# An antibody Fv against a bacterial multi-ubiquitin domain-containing protein

A tyrosine is the most distinctive residue at this site on the target, a bacterial multi-ubiquitin domain-containing protein. It sits on a strand, amid polar residues and glycine-containing loops. All structures and binding effects described here were computed, and none was measured in a laboratory.

Target sequence: MTSRDADKGFDIIVNGTNHSVPNDEVSFDQVVDIAYPSGGRGPLITYTVDFYNGAGRPPEGKLTKDQKAKIKDGTVFNVTRTDRS

Starting Fv: VH: DVQLQESGPSLVKPSQTLSLTCSVTGDSVADNHGSWIRKFPGNRLEYMGYVLTEEAKFYNPSLKSRISITRDTSKNQYYLDLNSVTTEDTATYYCANNLLKYWGQGTLVTVSA VL: DIVLTQSPATLSVTPGNSVSLSCRASQSVGSFLHWYQQKSHESPRLLIKAASRRMSGIPSRFSGSGSGTDFTLSINSVETEDFGMYFCQQGYTVPYTFGGGTKLEIK

A model of the two together, with the target as the first chain:
Amino acid sequence: MTSRDADKGFDIIVNGTNHSVPNDEVSFDQVVDIAYPSGGRGPLITYTVDFYNGAGRPPEGKLTKDQKAKIKDGTVFNVTRTDRS
Amino acid sequence: DVQLQESGPSLVKPSQTLSLTCSVTGDSVADNHGSWIRKFPGNRLEYMGYVLTEEAKFYNPSLKSRISITRDTSKNQYYLDLNSVTTEDTATYYCANNLLKYWGQGTLVTVSA
Amino acid sequence: DIVLTQSPATLSVTPGNSVSLSCRASQSVGSFLHWYQQKSHESPRLLIKAASRRMSGIPSRFSGSGSGTDFTLSINSVETEDFGMYFCQQGYTVPYTFGGGTKLEIK
Repeated sequence: MTSRDADKGFDIIVNGTNHSVPNDEVSFDQVVDIAYPSGGRGPLITYTVDFYNGAGRPPEGKLTKDQKAKIKDGTVFNVTRTDRS
Repeated sequence: DVQLQESGPSLVKPSQTLSLTCSVTGDSVADNHGSWIRKFPGNRLEYMGYVLTEEAKFYNPSLKSRISITRDTSKNQYYLDLNSVTTEDTATYYCANNLLKYWGQGTLVTVSA
Repeated sequence: DIVLTQSPATLSVTPGNSVSLSCRASQSVGSFLHWYQQKSHESPRLLIKAASRRMSGIPSRFSGSGSGTDFTLSINSVETEDFGMYFCQQGYTVPYTFGGGTKLEIK
């Protein structure tokens, strides 16, 4: 494997930690899995995803389950997991 | 070309609030992280924190009770307020954006009675 | 906080020779390690992002390598304009932290 390909990935911040992703968009589920890799899914589990400094317009907002966010280096996601079980 | 420039007082007395402004040209503060970094005598750099929006900020825990970082998108500026300063806060203060790609020239702030 | 240890503290070199600067992290930062140059009376300048991504406008004699905890900045055929301080910075997790620096000086 060669050195990291500088022009192919995007560096995003999820809950204060950087992650590299290959595409200029991320989905709700991708971000949730980055933030909570063992967090699971279920009727009593809610994820809230806020984003900032995105590449789209508006550059900030909430990411809902059926949406993707356009990203750039430095796009921030804050993911909250709520378990009501 | 993106340019950042710090402005504010060069001398602050202990217990006062240090307030600095970062003026940005060539890019929008609405589309970037606004960061503050300081360099102490002896070449030690400390990341102080960032602002994205009023709801999305990070402050270094070492400064959390004393620091406020804000922005004004209409003036295209970032701000640093550091309250209750001591002589240990003497440093060169830098603003930066785009995850520390672009830096201001730096401004030396001396805290002295 | 993640501690970055740079070595050596000072590196004396004759122009035309090549050098390597070391940065070691107290825990893995993946590839999120950045290199800056700071000359006297100037602000830091980002040279290398993400361990090995050279920034636009940075001469090809600068290169970076490493991942995890051990990182190297290499300067092939040092030029007189290269003398100054070099800092590494981890951008993996907040608070971001900097190394103590390596001073590159003329021999």

Binder residues are marked HC (heavy chain) or LC (light chain), and unmarked residues belong to the target. Numbering runs sequentially along each chain.

In the starting model, HC CDR-H2 rested on that tyrosine, Y52, while LC CDR-L3 ran along G16, T17 and N18. Each design was made from the current lead and compared with it.

## HC H33F

Carrying HC H33F, the binder was predicted to attach less firmly. The CDR-H1 histidine had hydrogen-bonded to the backbone of G74. Phenylalanine is larger and may have fitted poorly, but the design could not be placed reliably on the target, so the cause stayed uncertain.

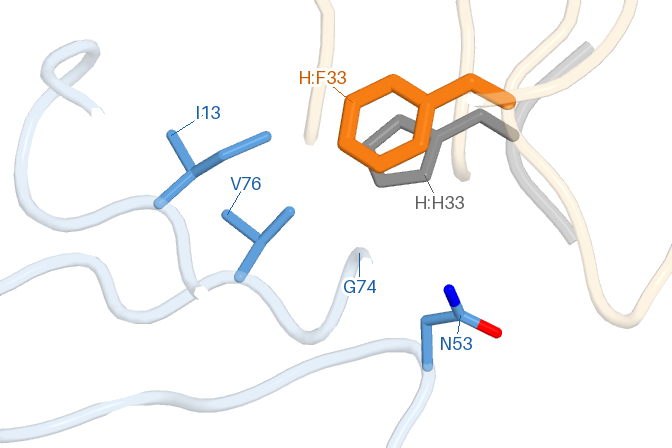
HC H33F near I13, N53, G74 and V76, with the old side chain gray, the new one orange and target residues blue. Throughout, dashed lines are the polar contacts of just the one model drawn; some don't hold up in repeat predictions, and the text doesn't count them.

## LC F32V

With LC F32V, modelled binding was looser. The CDR-L1 ring had lain across D11, N18, H19 and S20. Valine probably covered too little of this strand surface, though no dependable model emerged to confirm it.

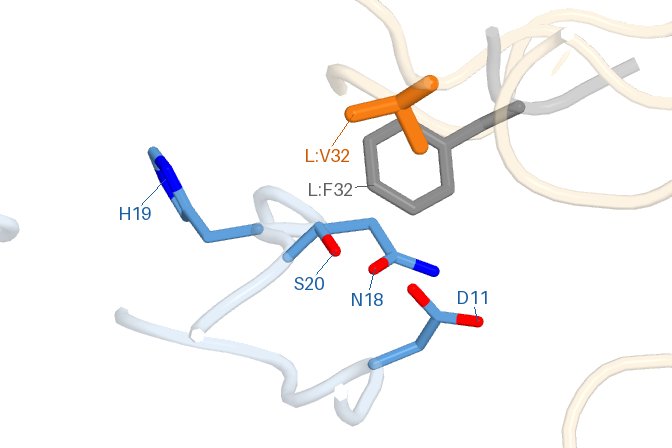
LC F32V beside D11, N18, H19 and S20.

## HC L52Y and LC R53V

Together, HC L52Y and LC R53V weakened predicted binding. The CDR-H2 leucine had nestled against Y52, N53 and V76. The CDR-L2 arginine had formed a salt bridge with D11, touched A6 and hydrogen-bonded to its backbone. Added bulk or lost charge could have been responsible, but the binding geometry was unresolved.

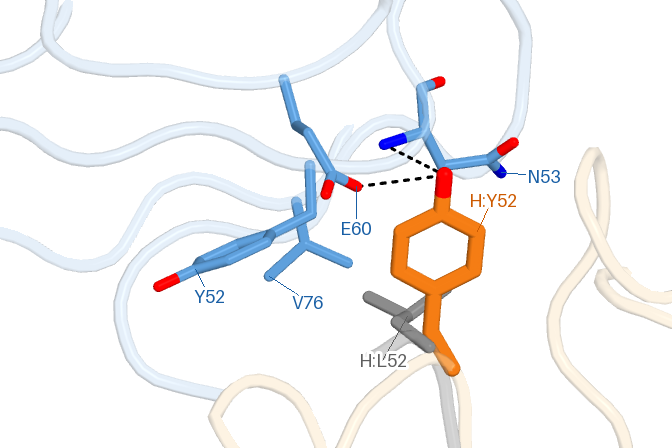
HC L52Y among Y52, N53, E60 and V76.

## HC L99M and LC T93I

The computed effect of HC L99M with LC T93I was unfavorable. The CDR-H3 leucine had only grazed I13, D73 and G74, whereas the CDR-L3 threonine had hydrogen-bonded to T17 and the G16 backbone. Isoleucine lacks a hydroxyl for such bonds, a plausible cost, though this paired design yielded no trustworthy complex.

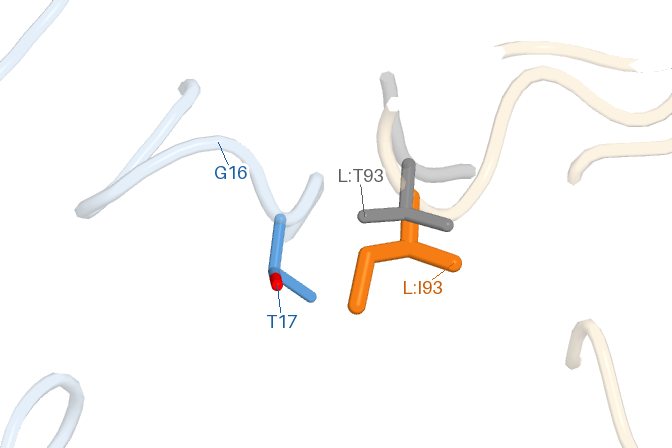
LC T93I next to G16 and T17.

## LC K49H and LC R53Y

Carrying LC K49H and LC R53Y, the Fv was expected to hold on less firmly. The framework lysine had paired with D73, and the arginine with D11. Removing both positive charges probably suited these aspartates poorly, although the new side chains could not be located with confidence.

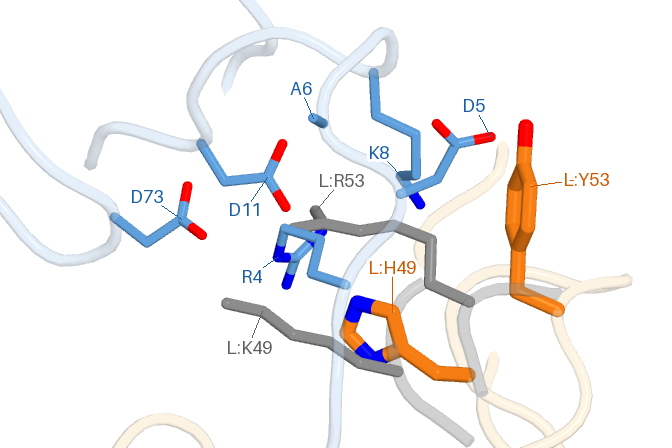
LC R53Y and LC K49H with R4, D5, A6, K8, D11 and D73.

## HC D31N

With HC D31N, the binder was predicted to bind more tightly, and it became the current lead. The CDR-H1 aspartate had made a backbone hydrogen bond to K72. Asparagine instead bonded to the backbones of N53 and G54 and rested against N53 and P59. A neutral amide, able to donate hydrogen bonds as well as accept them, apparently suited this loop better than a carboxylate.

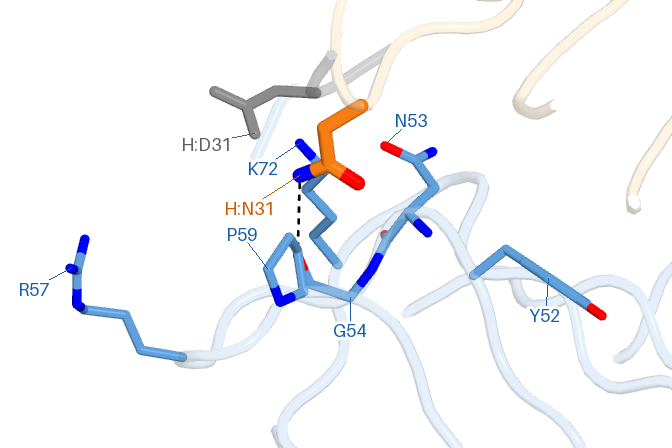
HC D31N with Y52, N53, G54, R57, P59 and K72.

## LC G91H and LC Y92D

Combining LC G91H and LC Y92D greatly weakened modelled binding. Both CDR-L3 positions had bonded to N18 through their backbones, and the tyrosine had also leaned on T17. No reliable arrangement was found, leaving crowding by histidine, loss of the tyrosine ring and the new charge as possible causes.

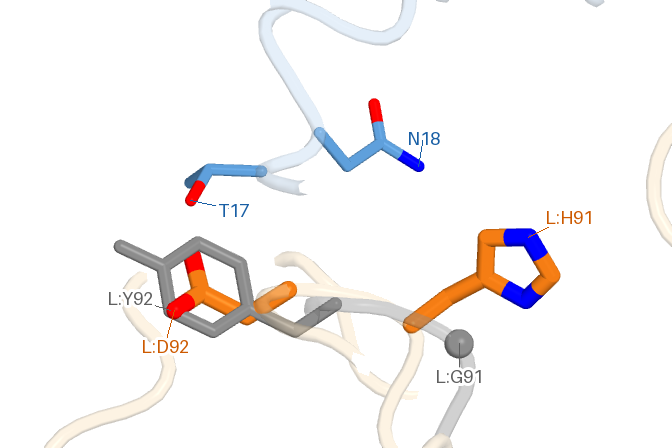
LC Y92D and LC G91H beside T17 and N18.

## LC R53T

The computed effect of LC R53T was roughly neutral, and the change was not kept. In the current lead, the arginine no longer showed its D11 salt bridge and merely brushed R4; threonine similarly brushed S3. The position seemed to contribute little in this background.

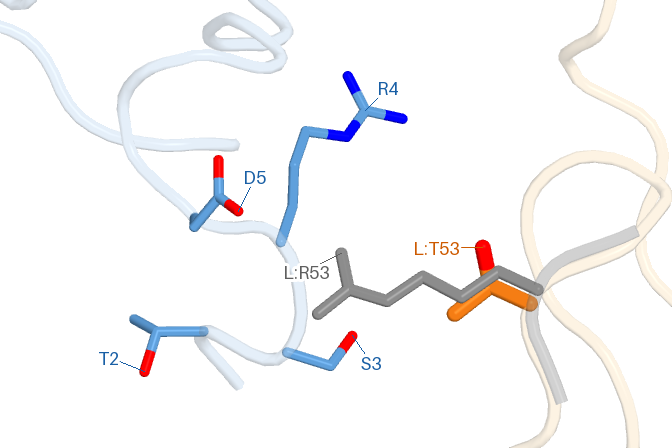
LC R53T near T2, S3, R4 and D5.

## LC G91V and LC V94I

Carrying LC G91V and LC V94I, the binder was predicted to attach more firmly, and both changes joined HC D31N in the current lead. LC V91 kept the backbone bond to N18, while LC I94 kept both the backbone bond and the packing with G16. Elsewhere, HC L99 settled against D73 and G74. The larger, beta-branched side chains may have steadied CDR-L3, but neither was tested alone.

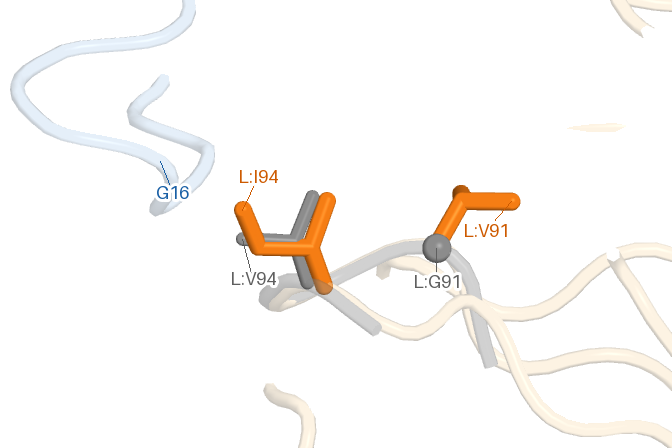
LC V94I and LC G91V, shown with G16.

## LC V91L and LC Y96N

With LC V91L and LC Y96N, modelled binding loosened. Leucine preserved the backbone bond to N18, but asparagine gave up the CDR-L3 tyrosine's faint contact with I13. HC N31 also lost its hold on N53. The pair may have shifted how the Fv sat, though the local contacts explained little.

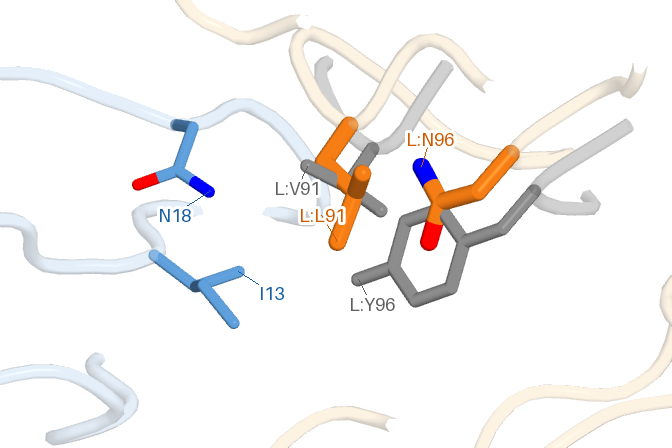
LC V91L and LC Y96N near I13 and N18.

## LC F32L and LC Y92N

LC F32L with LC Y92N sharply weakened predicted binding. The phenylalanine had covered D11, N18 and H19, and the tyrosine had covered T17. Losing both rings probably stripped much of the packing from this strand, although the complex could not be modelled dependably.

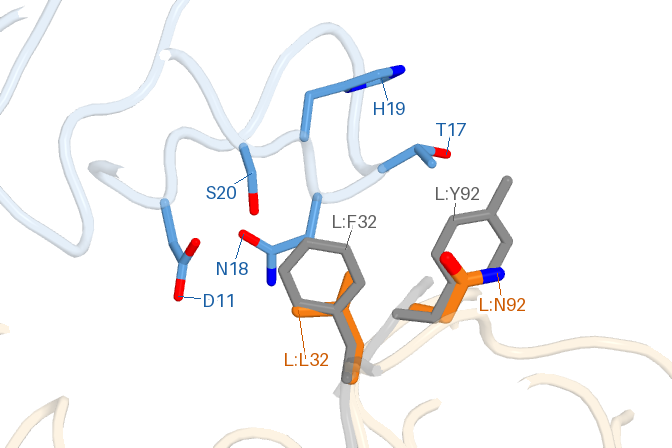
LC F32L and LC Y92N, laid onto the earlier design's pose, with D11, T17, N18, H19 and S20.

## HC E55F and LC Y92S

The computed effect of HC E55F with LC Y92S was strongly unfavorable. The CDR-H2 glutamate had lain against Y52, and the LC tyrosine against T17. One change added a ring and the other removed one; without a credible model, their contributions could not be separated.

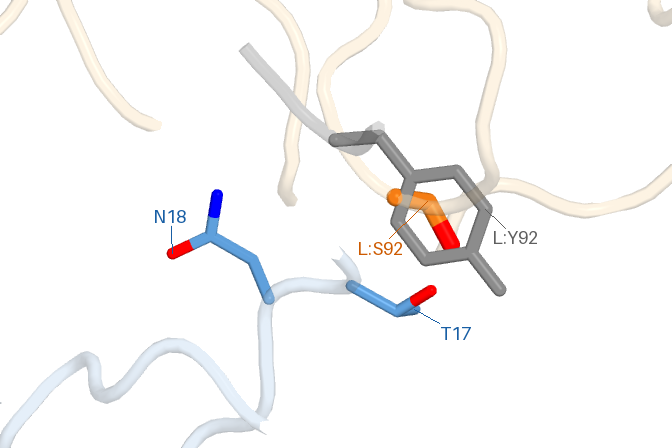
LC Y92S beside T17 and N18.

## HC A56P and LC T93I

Carrying HC A56P and LC T93I, the Fv was expected to attach less firmly. Proline in CDR-H2 still met Y52, as alanine had. Isoleucine lost the hydrogen bond to T17 and only skimmed G16 and T17, while HC N31 let go of N53. Both designs containing LC T93I had fallen behind, suggesting that the hydroxyl mattered, but each included another change.

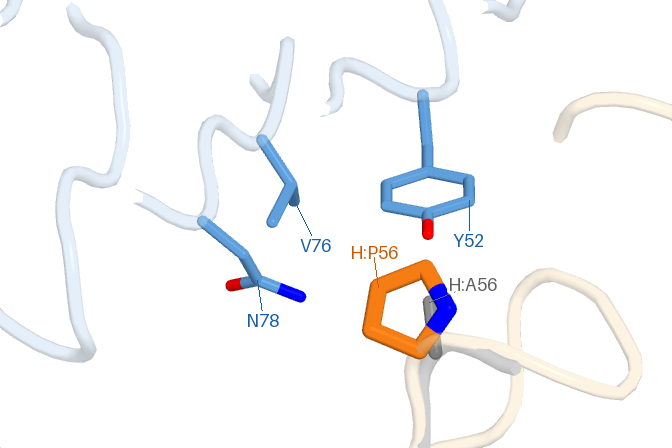
HC A56P near Y52, V76 and N78.

## LC Y92S

With LC Y92S alone, predicted binding was far looser. Serine retained the backbone bond to N18 but no longer packed against T17, and neighboring LC T93 lost its hydrogen bond to T17. The ring therefore appeared to supply packing and support its neighbor. Its removal could also account for the large losses in the pairs that put aspartate, asparagine or serine here.

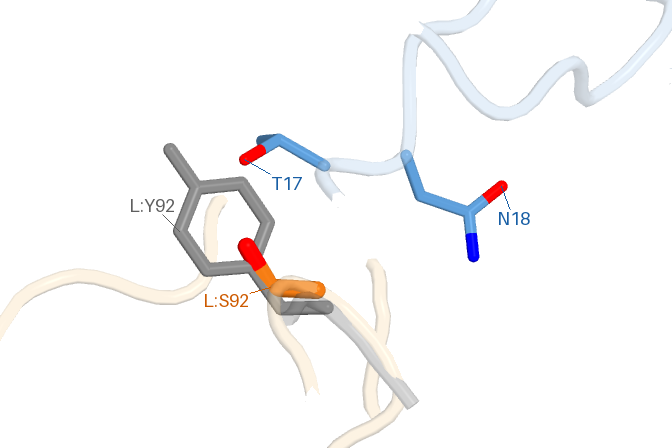
LC Y92S with T17 and N18.

## HC H33M

HC H33M strengthened modelled binding and was kept. Methionine gave up the hydrogen bond to the G74 backbone and made only light contact with I13 and V76. Elsewhere, HC T53 gained packing on Y52 and LC Y96 bonded to the G16 backbone, while HC L52 left N53 and HC E55 left Y52. The histidine's bond was evidently dispensable. A flexible side chain may have let the interface settle where the rigid phenylalanine, tried in the starting design, could not.

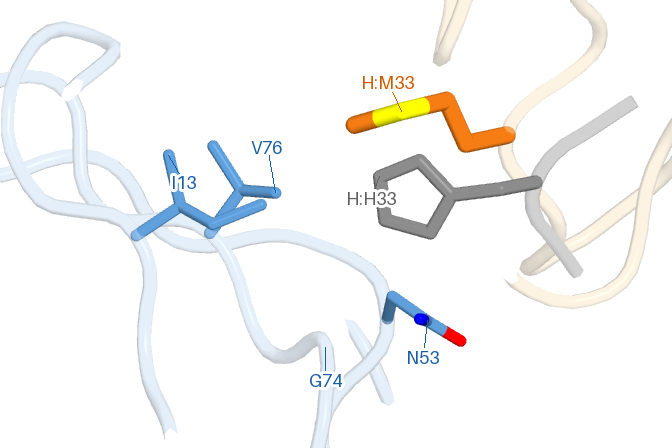
HC H33M near I13, N53, G74 and V76.

## What the predictions favored

The best design combined HC D31N, HC H33M, LC G91V and LC V94I. It was predicted to bind far better than the start, with moderate confidence in its modelled interface.

Final Fv: VH: DVQLQESGPSLVKPSQTLSLTCSVTGDSVANNMGSWIRKFPGNRLEYMGYVLTEEAKFYNPSLKSRISITRDTSKNQYYLDLNSVTTEDTATYYCANNLLKYWGQGTLVTVSA VL: DIVLTQSPATLSVTPGNSVSLSCRASQSVGSFLHWYQQKSHESPRLLIKAASRRMSGIPSRFSGSGSGTDFTLSINSVETEDFGMYFCQQVYTIPYTFGGGTKLEIK

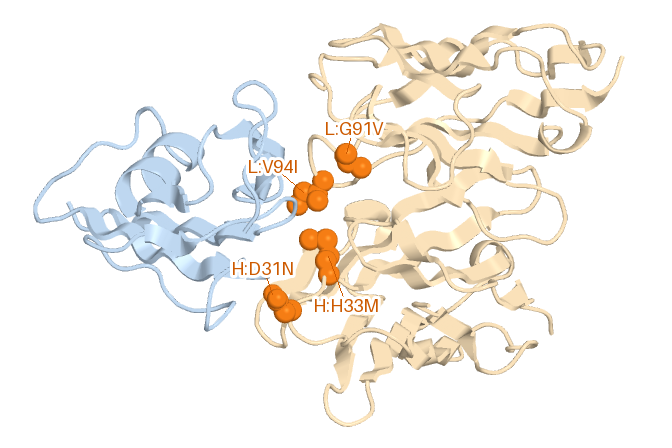
The final complex, with the target pale blue, the binder pale orange and side chains that differ from the start as orange spheres.

Along the target's G16 to H19 stretch, the predictions favored CDR-L3 backbone hydrogen bonds flanked by aromatic packing. LC Y92 on T17 had the strongest evidence, followed by LC F32 over D11, N18 and H19. LC V91 and LC I94 were favored as a pair. The hydroxyls of LC T93 and LC Y96 reached T17 and G16, though neither position was changed alone.

Around Y52, V76 and P59, the models favored uncharged contacts. HC L52, HC T53 and HC A56 met Y52, and HC N31 ended against P59, with flexible HC M33 near V76. At D73, HC L99 supplied packing and LC K49 a positive charge. LC R53 finished paired with D11 and D73, but had earlier tolerated threonine.

The predictions argued against small side chains in place of LC Y92 or LC F32, phenylalanine in place of HC M33, and removing the charges of LC K49 and LC R53 together.